Student: The target is the DNA-binding transcriptional repressor AcrR from an unclassified Streptomyces, possibly just one domain of it.

Target sequence: MIQAHAVRLFTERGYDATAVTDVAVAAGVSPMTVYRHFPTKEDLVLFDQNGRIVGERIAASSAAQPLVRRIGNALIESATALTGGAHRGSPTADERFLLARLRLMISTPALRAKHLDNQYVLQRAIVDGLGDEAVDPDTVFRAQAAASACLAAMHTAVMRWAEDDGRTDLPGLITQAFAAAFGDALFDAGHR

Starting minibinder: MEMTAKELAEYAEEEFGDEEGLFKKLREFGINAADYPDEDDEGSLESDARALNRMLEDYRERRQ

Predicted structure:
């Protein structure tokens, strides 16, 4: 609720022109309530639970698979959960909301900067999802490198999806980006 | 010791530029609004002021 009011107001009035207190008024909550859920103004656009969800999926994945496949599949599965698969003719409410947030980020330098910082937070969540597998320095380094590479490829797919006004298949675009970056053998649509 | 809601708004503007600047500084010292629940569960200016005064008290201690 708070975030939906924020995204609407930022879209209508401009990000810089809208104060956190304006969002609080629109949402019918105190400013302190907003700060309790959204520590920064940027979080009103960028906050989600994606890092935790991705970490959990990685923790459940098979240690026998290559790191890049485990991380990439967790990211694809997260995107699939966010967008669903059966919508035709118009995006879901969730897809419209994601697209609105992405459009704000694309057009707003402060949001782009925070998004870059959040990539390090997400990388840490991915590495933490490996738990005991990633305790020695060489394994941690390899996990960090794999996570960073997957996040960069996914970013390209997400930007393309936003450029296409969310009309394309986001999990499919992410899969294509991973195939381009890491090879078809690791991310073949025929393997499930 | 405790500031009213009006005094807190003035303090935030004068010392931190705005309320967002205040909360950013508090966060840098590990002081997060989520850790200071609404004691009255009302979301009033008075309840907000009490929570923020407690946050500022902790800030003053950690800054030293």
């Amino acid at each position: 609720m708070i975030q939906a009011h924020a995204v609407r107001l930022f879209t209508e009035r401009g990000y810089d022109a809208t104060a956190v207190t304006d969002v609080a008024v629109a949402a019918g909550v105190s400013p302190m309530t907003v700060y309790r859920h959204f520590p920064t103004k940027e979080d009103l656009v960028l906050f989600d639970q994606n890092g935790r969800i991705v970490g959990e999926r990685i923790a459940a994945s098979s240690a026998a698979q290559p790191l890049v496949r485990r991380i990439g599949n967790a990211l694809i599965e997260s995107a699939t959960a966010l967008t669903g698969g059966a919508h035709r003719g118009s995006p879901t409410a969730d897809e419209r909301f994601l697209l609105a947030r992405l459009r704000l980020m694309i057009s707003t330098p402060a949001l782009r900067a925070k998004h870059l910082d959040n990539q390090y937070v997400l990388q840490r969540a991915i590495v933490d999802g490996l738990g005991d597998e990633a305790v020695d320095p060489d394994t941690v380094f390899r996990a960090q490198a794999a996570a960073s590479a997957c996040l960069a490829a996914m970013h390209t797919a997400v930007m393309r999806w936003a450029e296409d006004d969310g009309r394309t298949d986001l999990p499919g675009l992410i899969t294509q980006a991973f195939a381009a970056a890491f090879g078809d053998a690791l991310f073949d649509a025929g393997h499930r | 010791m405790e500031m009213t809601a009006k005094e807190l708004a003035e303090y935030a503007e004068e010392e931190f530029g705005d309320e967002e600047g205040l909360f950013k500084k508090l966060r840098e010292f590990g002081i997060n609004a989520a850790d200071y629940p609404d004691e009255d569960d009302e979301g009033s200016l008075e309840s907000d002021a009490r929570a923020l005064n407690r946050m500022l008290e902790d800030y003053r201690e950690r800054r030293q």

All structures and binding effects here are computed predictions, not measurements.

I'm planning to introduce F23L, R27E and D38K into the binder. What happens to binding?

Tutor: Predicted binding drops sharply. In the starting design, F23 on helix 2 rests against the target's M32 and Y35, R27 hydrogen-bonds to the backbone of target P39, and loop residue D38 grazes target R36. The variant has no reliable placement on the target, so the cause is unclear, though losing the ring and putting lysine near arginine could both hurt.

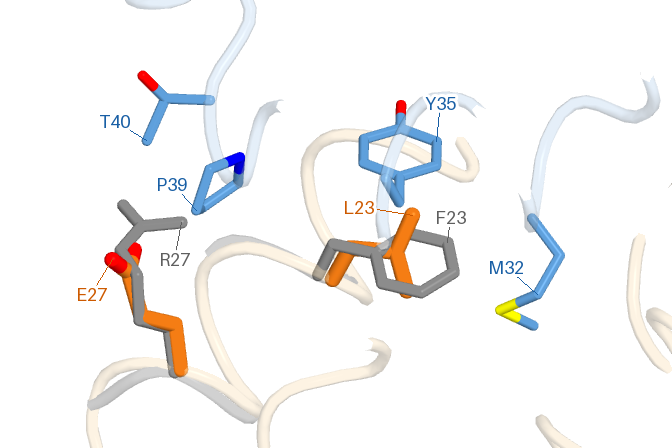
F23L and R27E laid onto the earlier design's pose near target M32, Y35, P39 and T40, with old side chains gray, new ones orange and target residues blue. Here and below, any dashes link polar atoms that lie close in one sampled model; a bond that most other predictions lack is treated as absent in the text.

Student: Is the variant with D38P, G43S and L45P worse at binding than the starting design?

Tutor: No, it is predicted to be better. P38 sits against target R36, which the aspartate only brushed. In the same loop, S43 supplies a hydroxyl that glycine lacks, hydrogen-bonding to target S30 and T33. P45, on helix 3, makes no lasting contact. The credit can't be divided, and all three edits carry forward as the current lead.

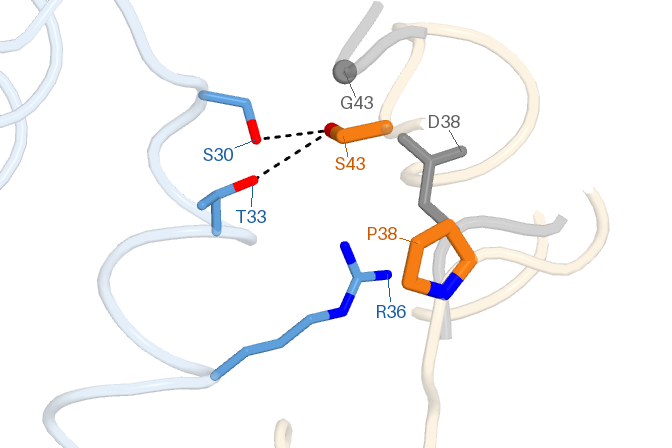
G43S and D38P with target S30, T33 and R36.

Student: Does binding survive E19Q, A33W and P37Y intact?

Tutor: No, it weakens greatly in the prediction, with no dependable bound arrangement. The binder's E19 lies against target Y35, and P37 skims target R36. Its loop residue A33 nestles among target M32, Y35 and R36, where tryptophan may simply be too big.

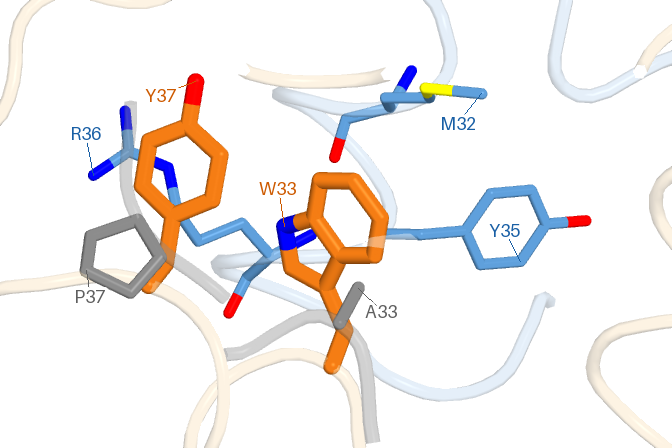
A33W and P37Y with target M32, Y35 and R36.

Student: Can the variant with F23H and P37A out-bind the current lead?

Tutor: No, it is predicted to fall short. H23 keeps the contacts with target M32 and Y35, though with a more polar ring, and A37 now meets target M32 and R36. The binder's E39 and D40 gain salt bridges to R36, but its A33, Y36 and P38 lose their hold on that arginine. Removing the proline may rearrange the loop, and the new charge pairs apparently don't compensate.

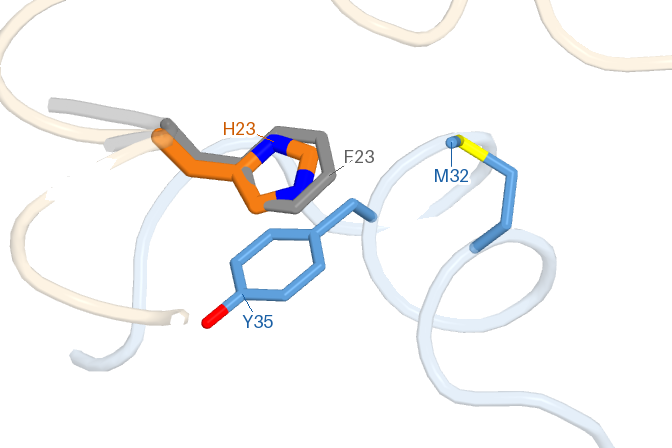
F23H with target M32 and Y35.

Student: What happens to binding if I introduce E19F and S43A?

Tutor: Predicted binding stays about the same. F19 trades target Y35 for T21 and P31, while A43 gives up the hydrogen bonds to target S30 and T33. Either the new packing offsets that loss or neither matters much. The current lead stays.

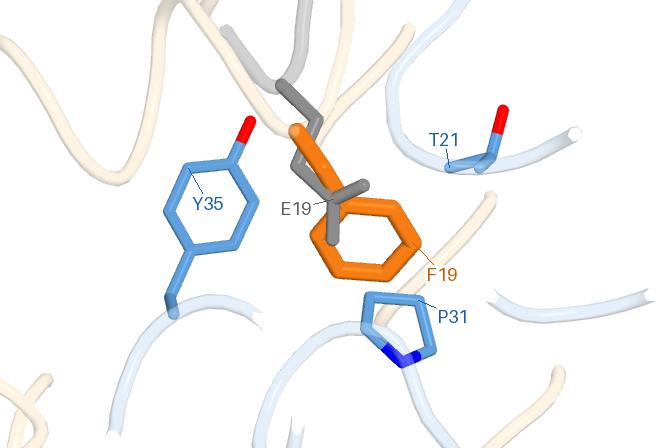
E19F with target T21, P31 and Y35.

Student: Is the variant with E20R, A33F and Y36M a worse binder than the current lead?

Tutor: Yes, it is predicted to be far worse, and it finds no convincing fit. In the current lead, E20 lies against target K41, which could repel an arginine. The binder's Y36 hydrogen-bonds to target R36 through its backbone, so its side chain might matter indirectly. A large ring at binder position 33 again suggests crowding, without proving it.

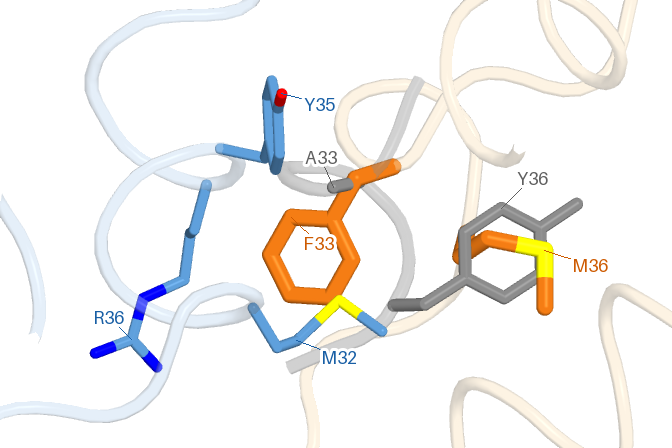
A33F and Y36M with target M32, Y35 and R36.

Student: Does binding come through F23Q, A34D and P38D intact?

Tutor: No, it is expected to weaken severely. Q23 keeps target Y35 but loses M32, whose greasy side chain probably suits phenylalanine better. D34 still contacts target R36, as alanine did, while restoring D38 leaves only a glancing touch there. Adding acids near that arginine is evidently no guarantee of improvement.

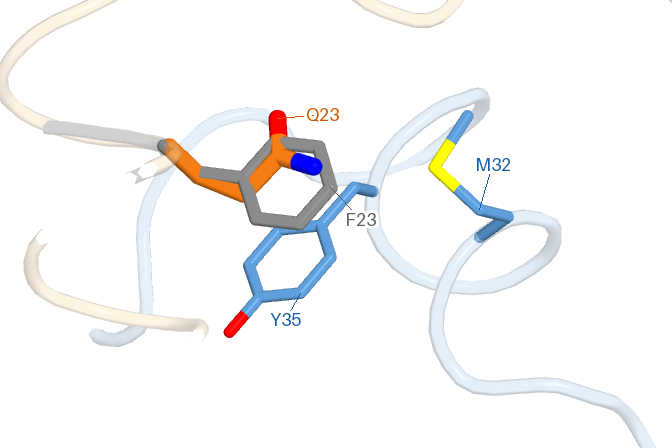
F23Q with target M32 and Y35.

Student: Can the variant with A34W and D48R out-bind the current lead?

Tutor: No, it falls far short in the prediction, and it docks differently. W34 leaves target R36 for a patch including V20, V23 and L44, and hydrogen-bonds to the backbone of target F38. On helix 3, D48 had a hydrogen bond to target S30, contact with M32 and a salt bridge to R36. R48 instead puts positive charge beside that arginine. The tryptophan's new contacts don't appear to repay what is lost.

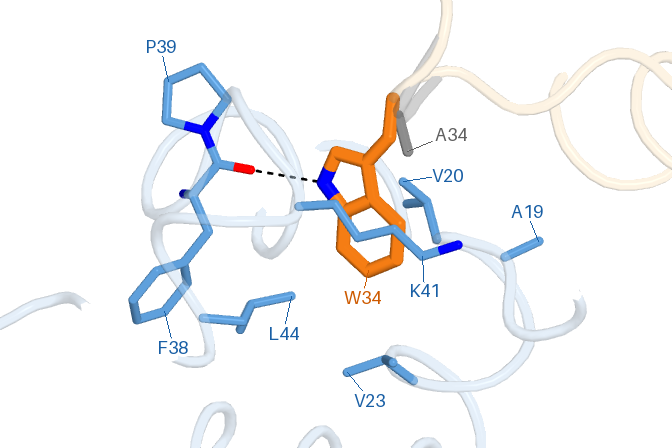
A34W with the old binder laid onto the new pose, near target A19, V20, V23, F38, P39, K41 and L44.

Student: I'm planning D48A with A51L. What happens to binding?

Tutor: Predicted binding decreases steeply, and no trustworthy complex emerges. Alanine cannot make D48's hydrogen bond to target S30 or its salt bridge to R36. The binder's A51 only skirts target M32 and R36, but leucine might crowd them. I suspect the lost aspartate, although neither edit is isolated.

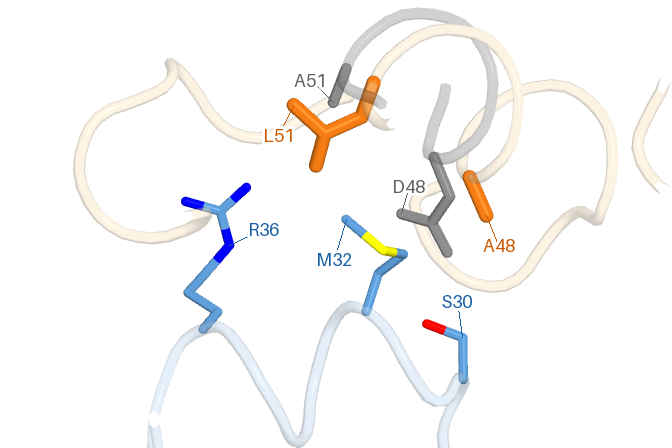
D48A and A51L with target S30, M32 and R36.

Student: Is the variant with E19V, F23Y and P37F worse at binding than the current lead?

Tutor: Yes, much worse, according to the prediction. V19 shifts from target Y35 to T21 and P31, Y23 retains M32 and Y35, and F37 leans on R36. Elsewhere, the binder's Y36 and P38 let go of target R36, and its R27 loses the hydrogen bond to target P39. Replacing P37 again coincides with a disturbed grip on the arginine.

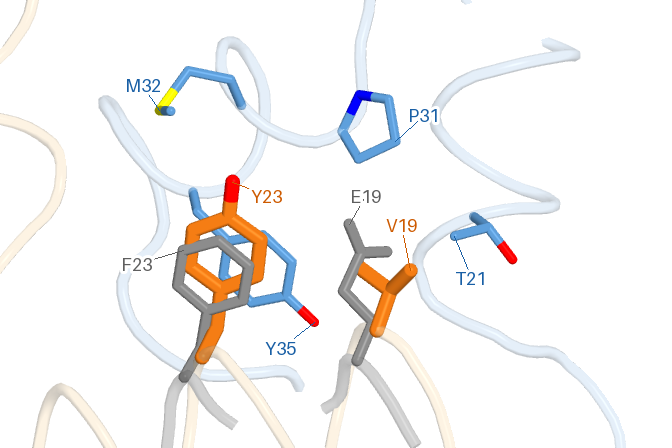
F23Y and E19V with target T21, P31, M32 and Y35.

Student: Does binding survive E19D, F23Y and L52N intact?

Tutor: No, modelled binding weakens. The shorter D19 hardly reaches target Y35, and Y23 contacts Y35 but no longer M32. On helix 3, N52 is as marginal to target M32 as leucine was, and M55 loses that methionine while A51 picks it up. Poorer nonpolar cover of M32 is a plausible cause.

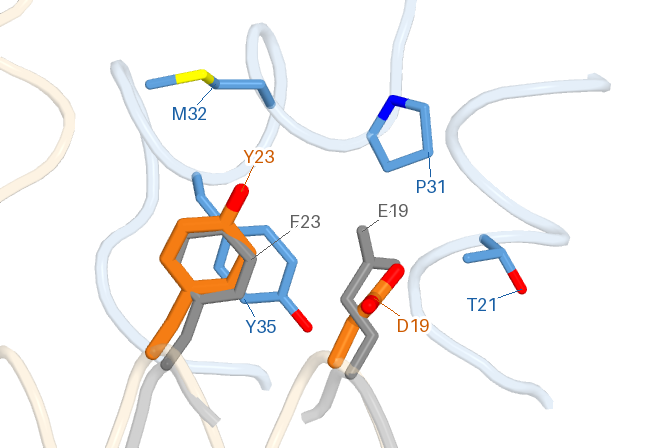
F23Y and E19D with target T21, P31, M32 and Y35.

Student: Can the variant with E19A and S43N beat the current lead?

Tutor: No, it is expected to bind less well. A19 has only faint contact with target Y35, and N43, though polar, doesn't reproduce serine's hydrogen bonds to target S30 and T33. Those bonds also vanished in the candidate that tied, so perhaps asparagine fits awkwardly, or alanine offers less packing than phenylalanine did.

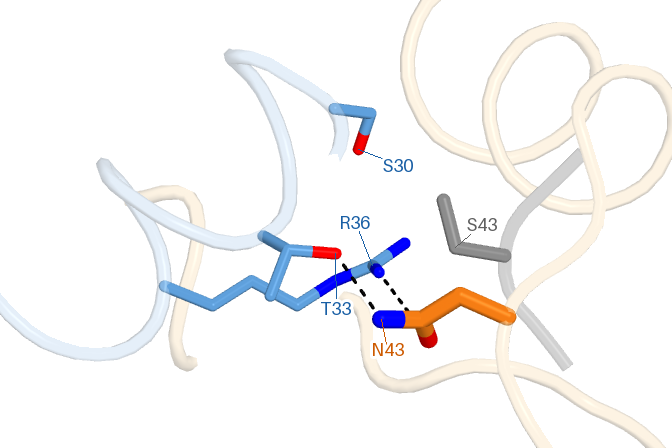
S43N with target S30, T33 and R36.

Student: What happens to binding with P37K and L52I?

Tutor: Predicted binding decreases. I52 makes fuller contact with target M32 than leucine did, and K37 brushes target R36 just as proline did, so the contacts don't explain it. Lysine may loosen the loop or sit poorly near the arginine, and branched isoleucine is less suited to a helix.

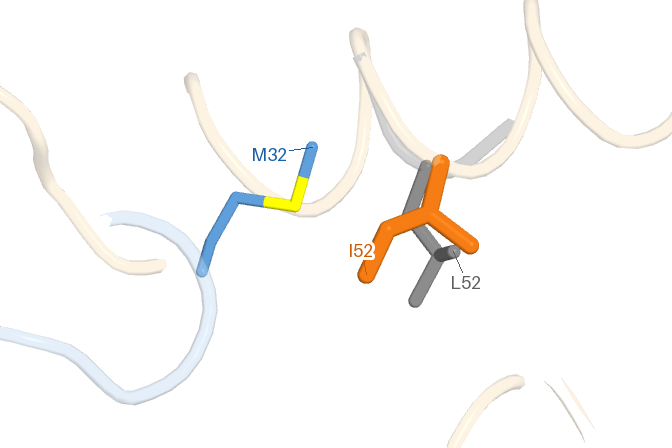
L52I with target M32.

Student: Is the variant with F23L and A34G a worse binder than the current lead?

Tutor: Yes, it is predicted to be worse. L23 holds target Y35 but loses M32, and G34, lacking a methyl group, scarcely meets target R36. The binder's R27 and M55 also slip off target T40 and M32, respectively. Both edits remove nonpolar surface, which probably loosens the fit.

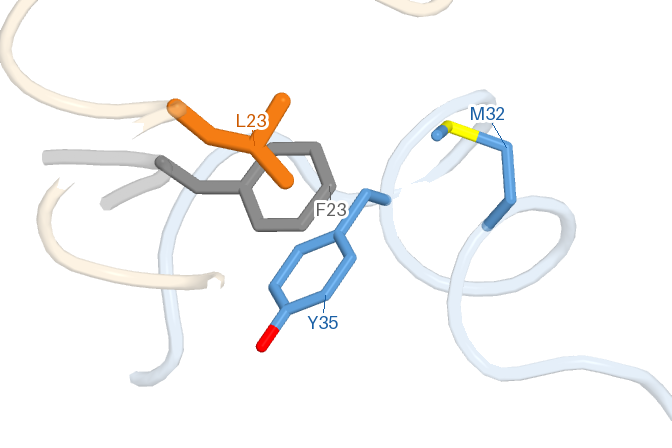
F23L with target M32 and Y35.

Student: Does binding survive E19Q and K25R intact?

Tutor: Yes, essentially intact in the prediction. Q19 only lightly touches target T21, P31 and Y35, and binder position 25 on helix 2 has no persistent contact with either side chain. The glutamate's charge seems dispensable, which shifts suspicion to A33W and P37Y in the earlier E19Q candidate. The current lead is unchanged.

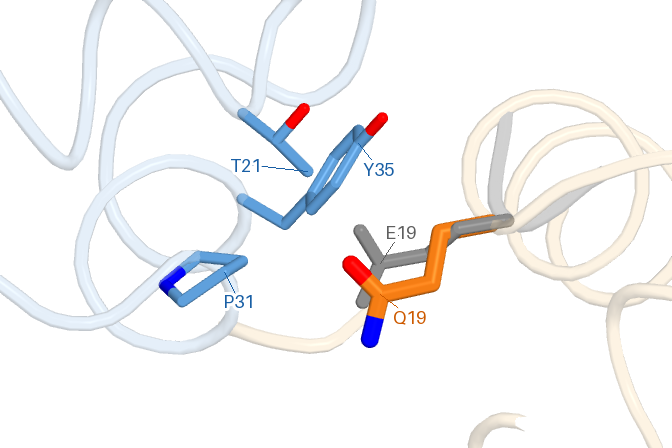
E19Q with target T21, P31 and Y35.

Student: Can the variant with R27D and N32Y out-bind the current lead?

Tutor: Yes, it is predicted to. D27 gives up the hydrogen bond to target P39 but stays against T40 and forms a salt bridge with K114, despite the like charge of target D43 nearby. In the loop, Y32 lays its ring on target P39, where asparagine had no steady contact.

The binder's E20 also gains a salt bridge to target K41 and a hydrogen bond to the backbone of target V20, while its K24 pairs with target E42. Binder M55 loses target M32. Better charge matching along helix 2 and the new ring contact may both help, and both edits join the current lead.

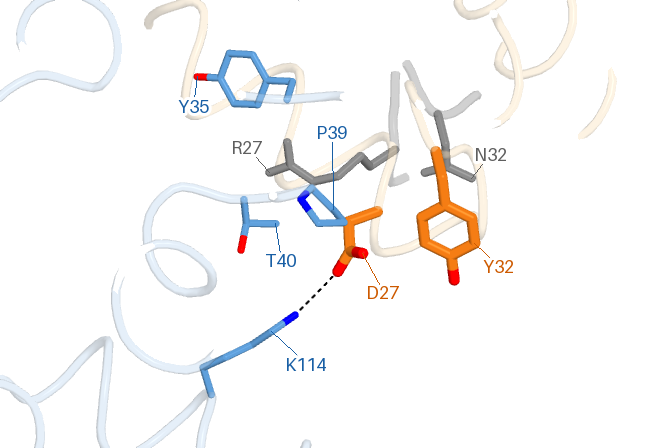
R27D and N32Y with target Y35, P39, T40 and K114.

Student: I'm planning Y36I and L52H. What happens to binding?

Tutor: Predicted binding falls drastically, with no credible docking to inspect. The binder's Y36 bonds to target R36 through its backbone, and L52 is only on the fringe of target M32. Those contacts alone don't explain such a loss, so these side chains may support the binder's own shape.

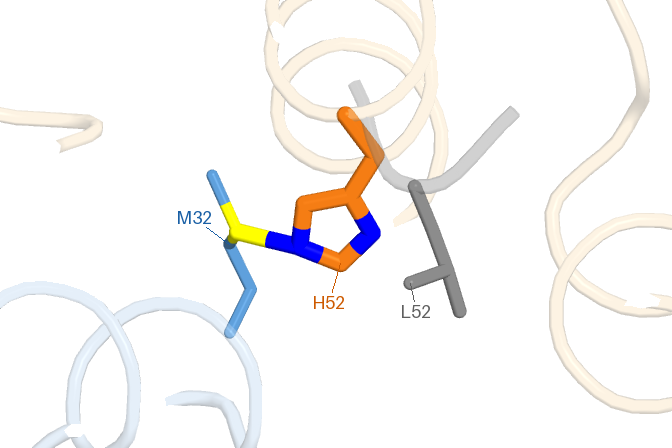
L52H with target M32.

Student: Which design comes out best overall?

Tutor: The one carrying R27D, N32Y, D38P, G43S and L45P. It is predicted to bind far better than the starting design, with a confidently modelled interface.

Final sequence: MEMTAKELAEYAEEEFGDEEGLFKKLDEFGIYAADYPPEDDESSPESDARALNRMLEDYRERRQ

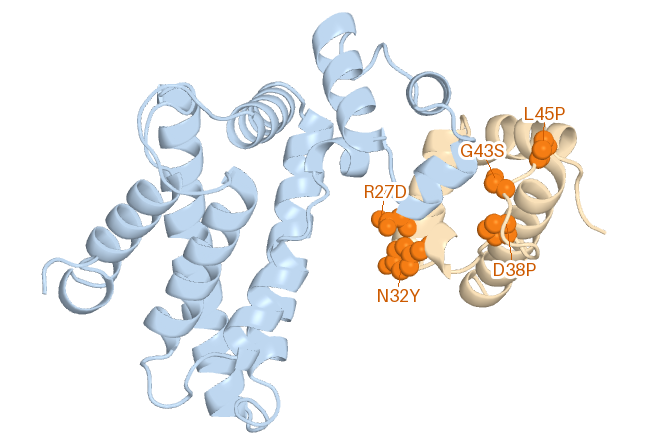
The whole final complex, with the target pale blue, the binder pale orange and side chains that differ from the start as orange spheres.

Student: So what does this target want from a binder?

Tutor: The predictions favor a close fit around target M32, Y35 and R36. That means phenylalanine at binder position 23, small alanines at 33 and 34, and a loop with Y36, P37 and P38 holding the arginine. Binder D48 provides an acid for target R36 and S30, and S43 adds a hydroxyl for S30, though it seems less essential.

They also favor complementary charges along helix 2, with binder E20, K24 and D27 meeting target K41, E42 and K114, and an aromatic ring at binder position 32 against target P39. Binder positions 19 and 25 tolerate some change.

As for what to avoid, the predictions disfavor candidates with bulky rings at binder positions 33 or 34, or with F23, Y36, P37, D48 or L52 replaced. Since these edits all come in combinations, each position's role remains an inference.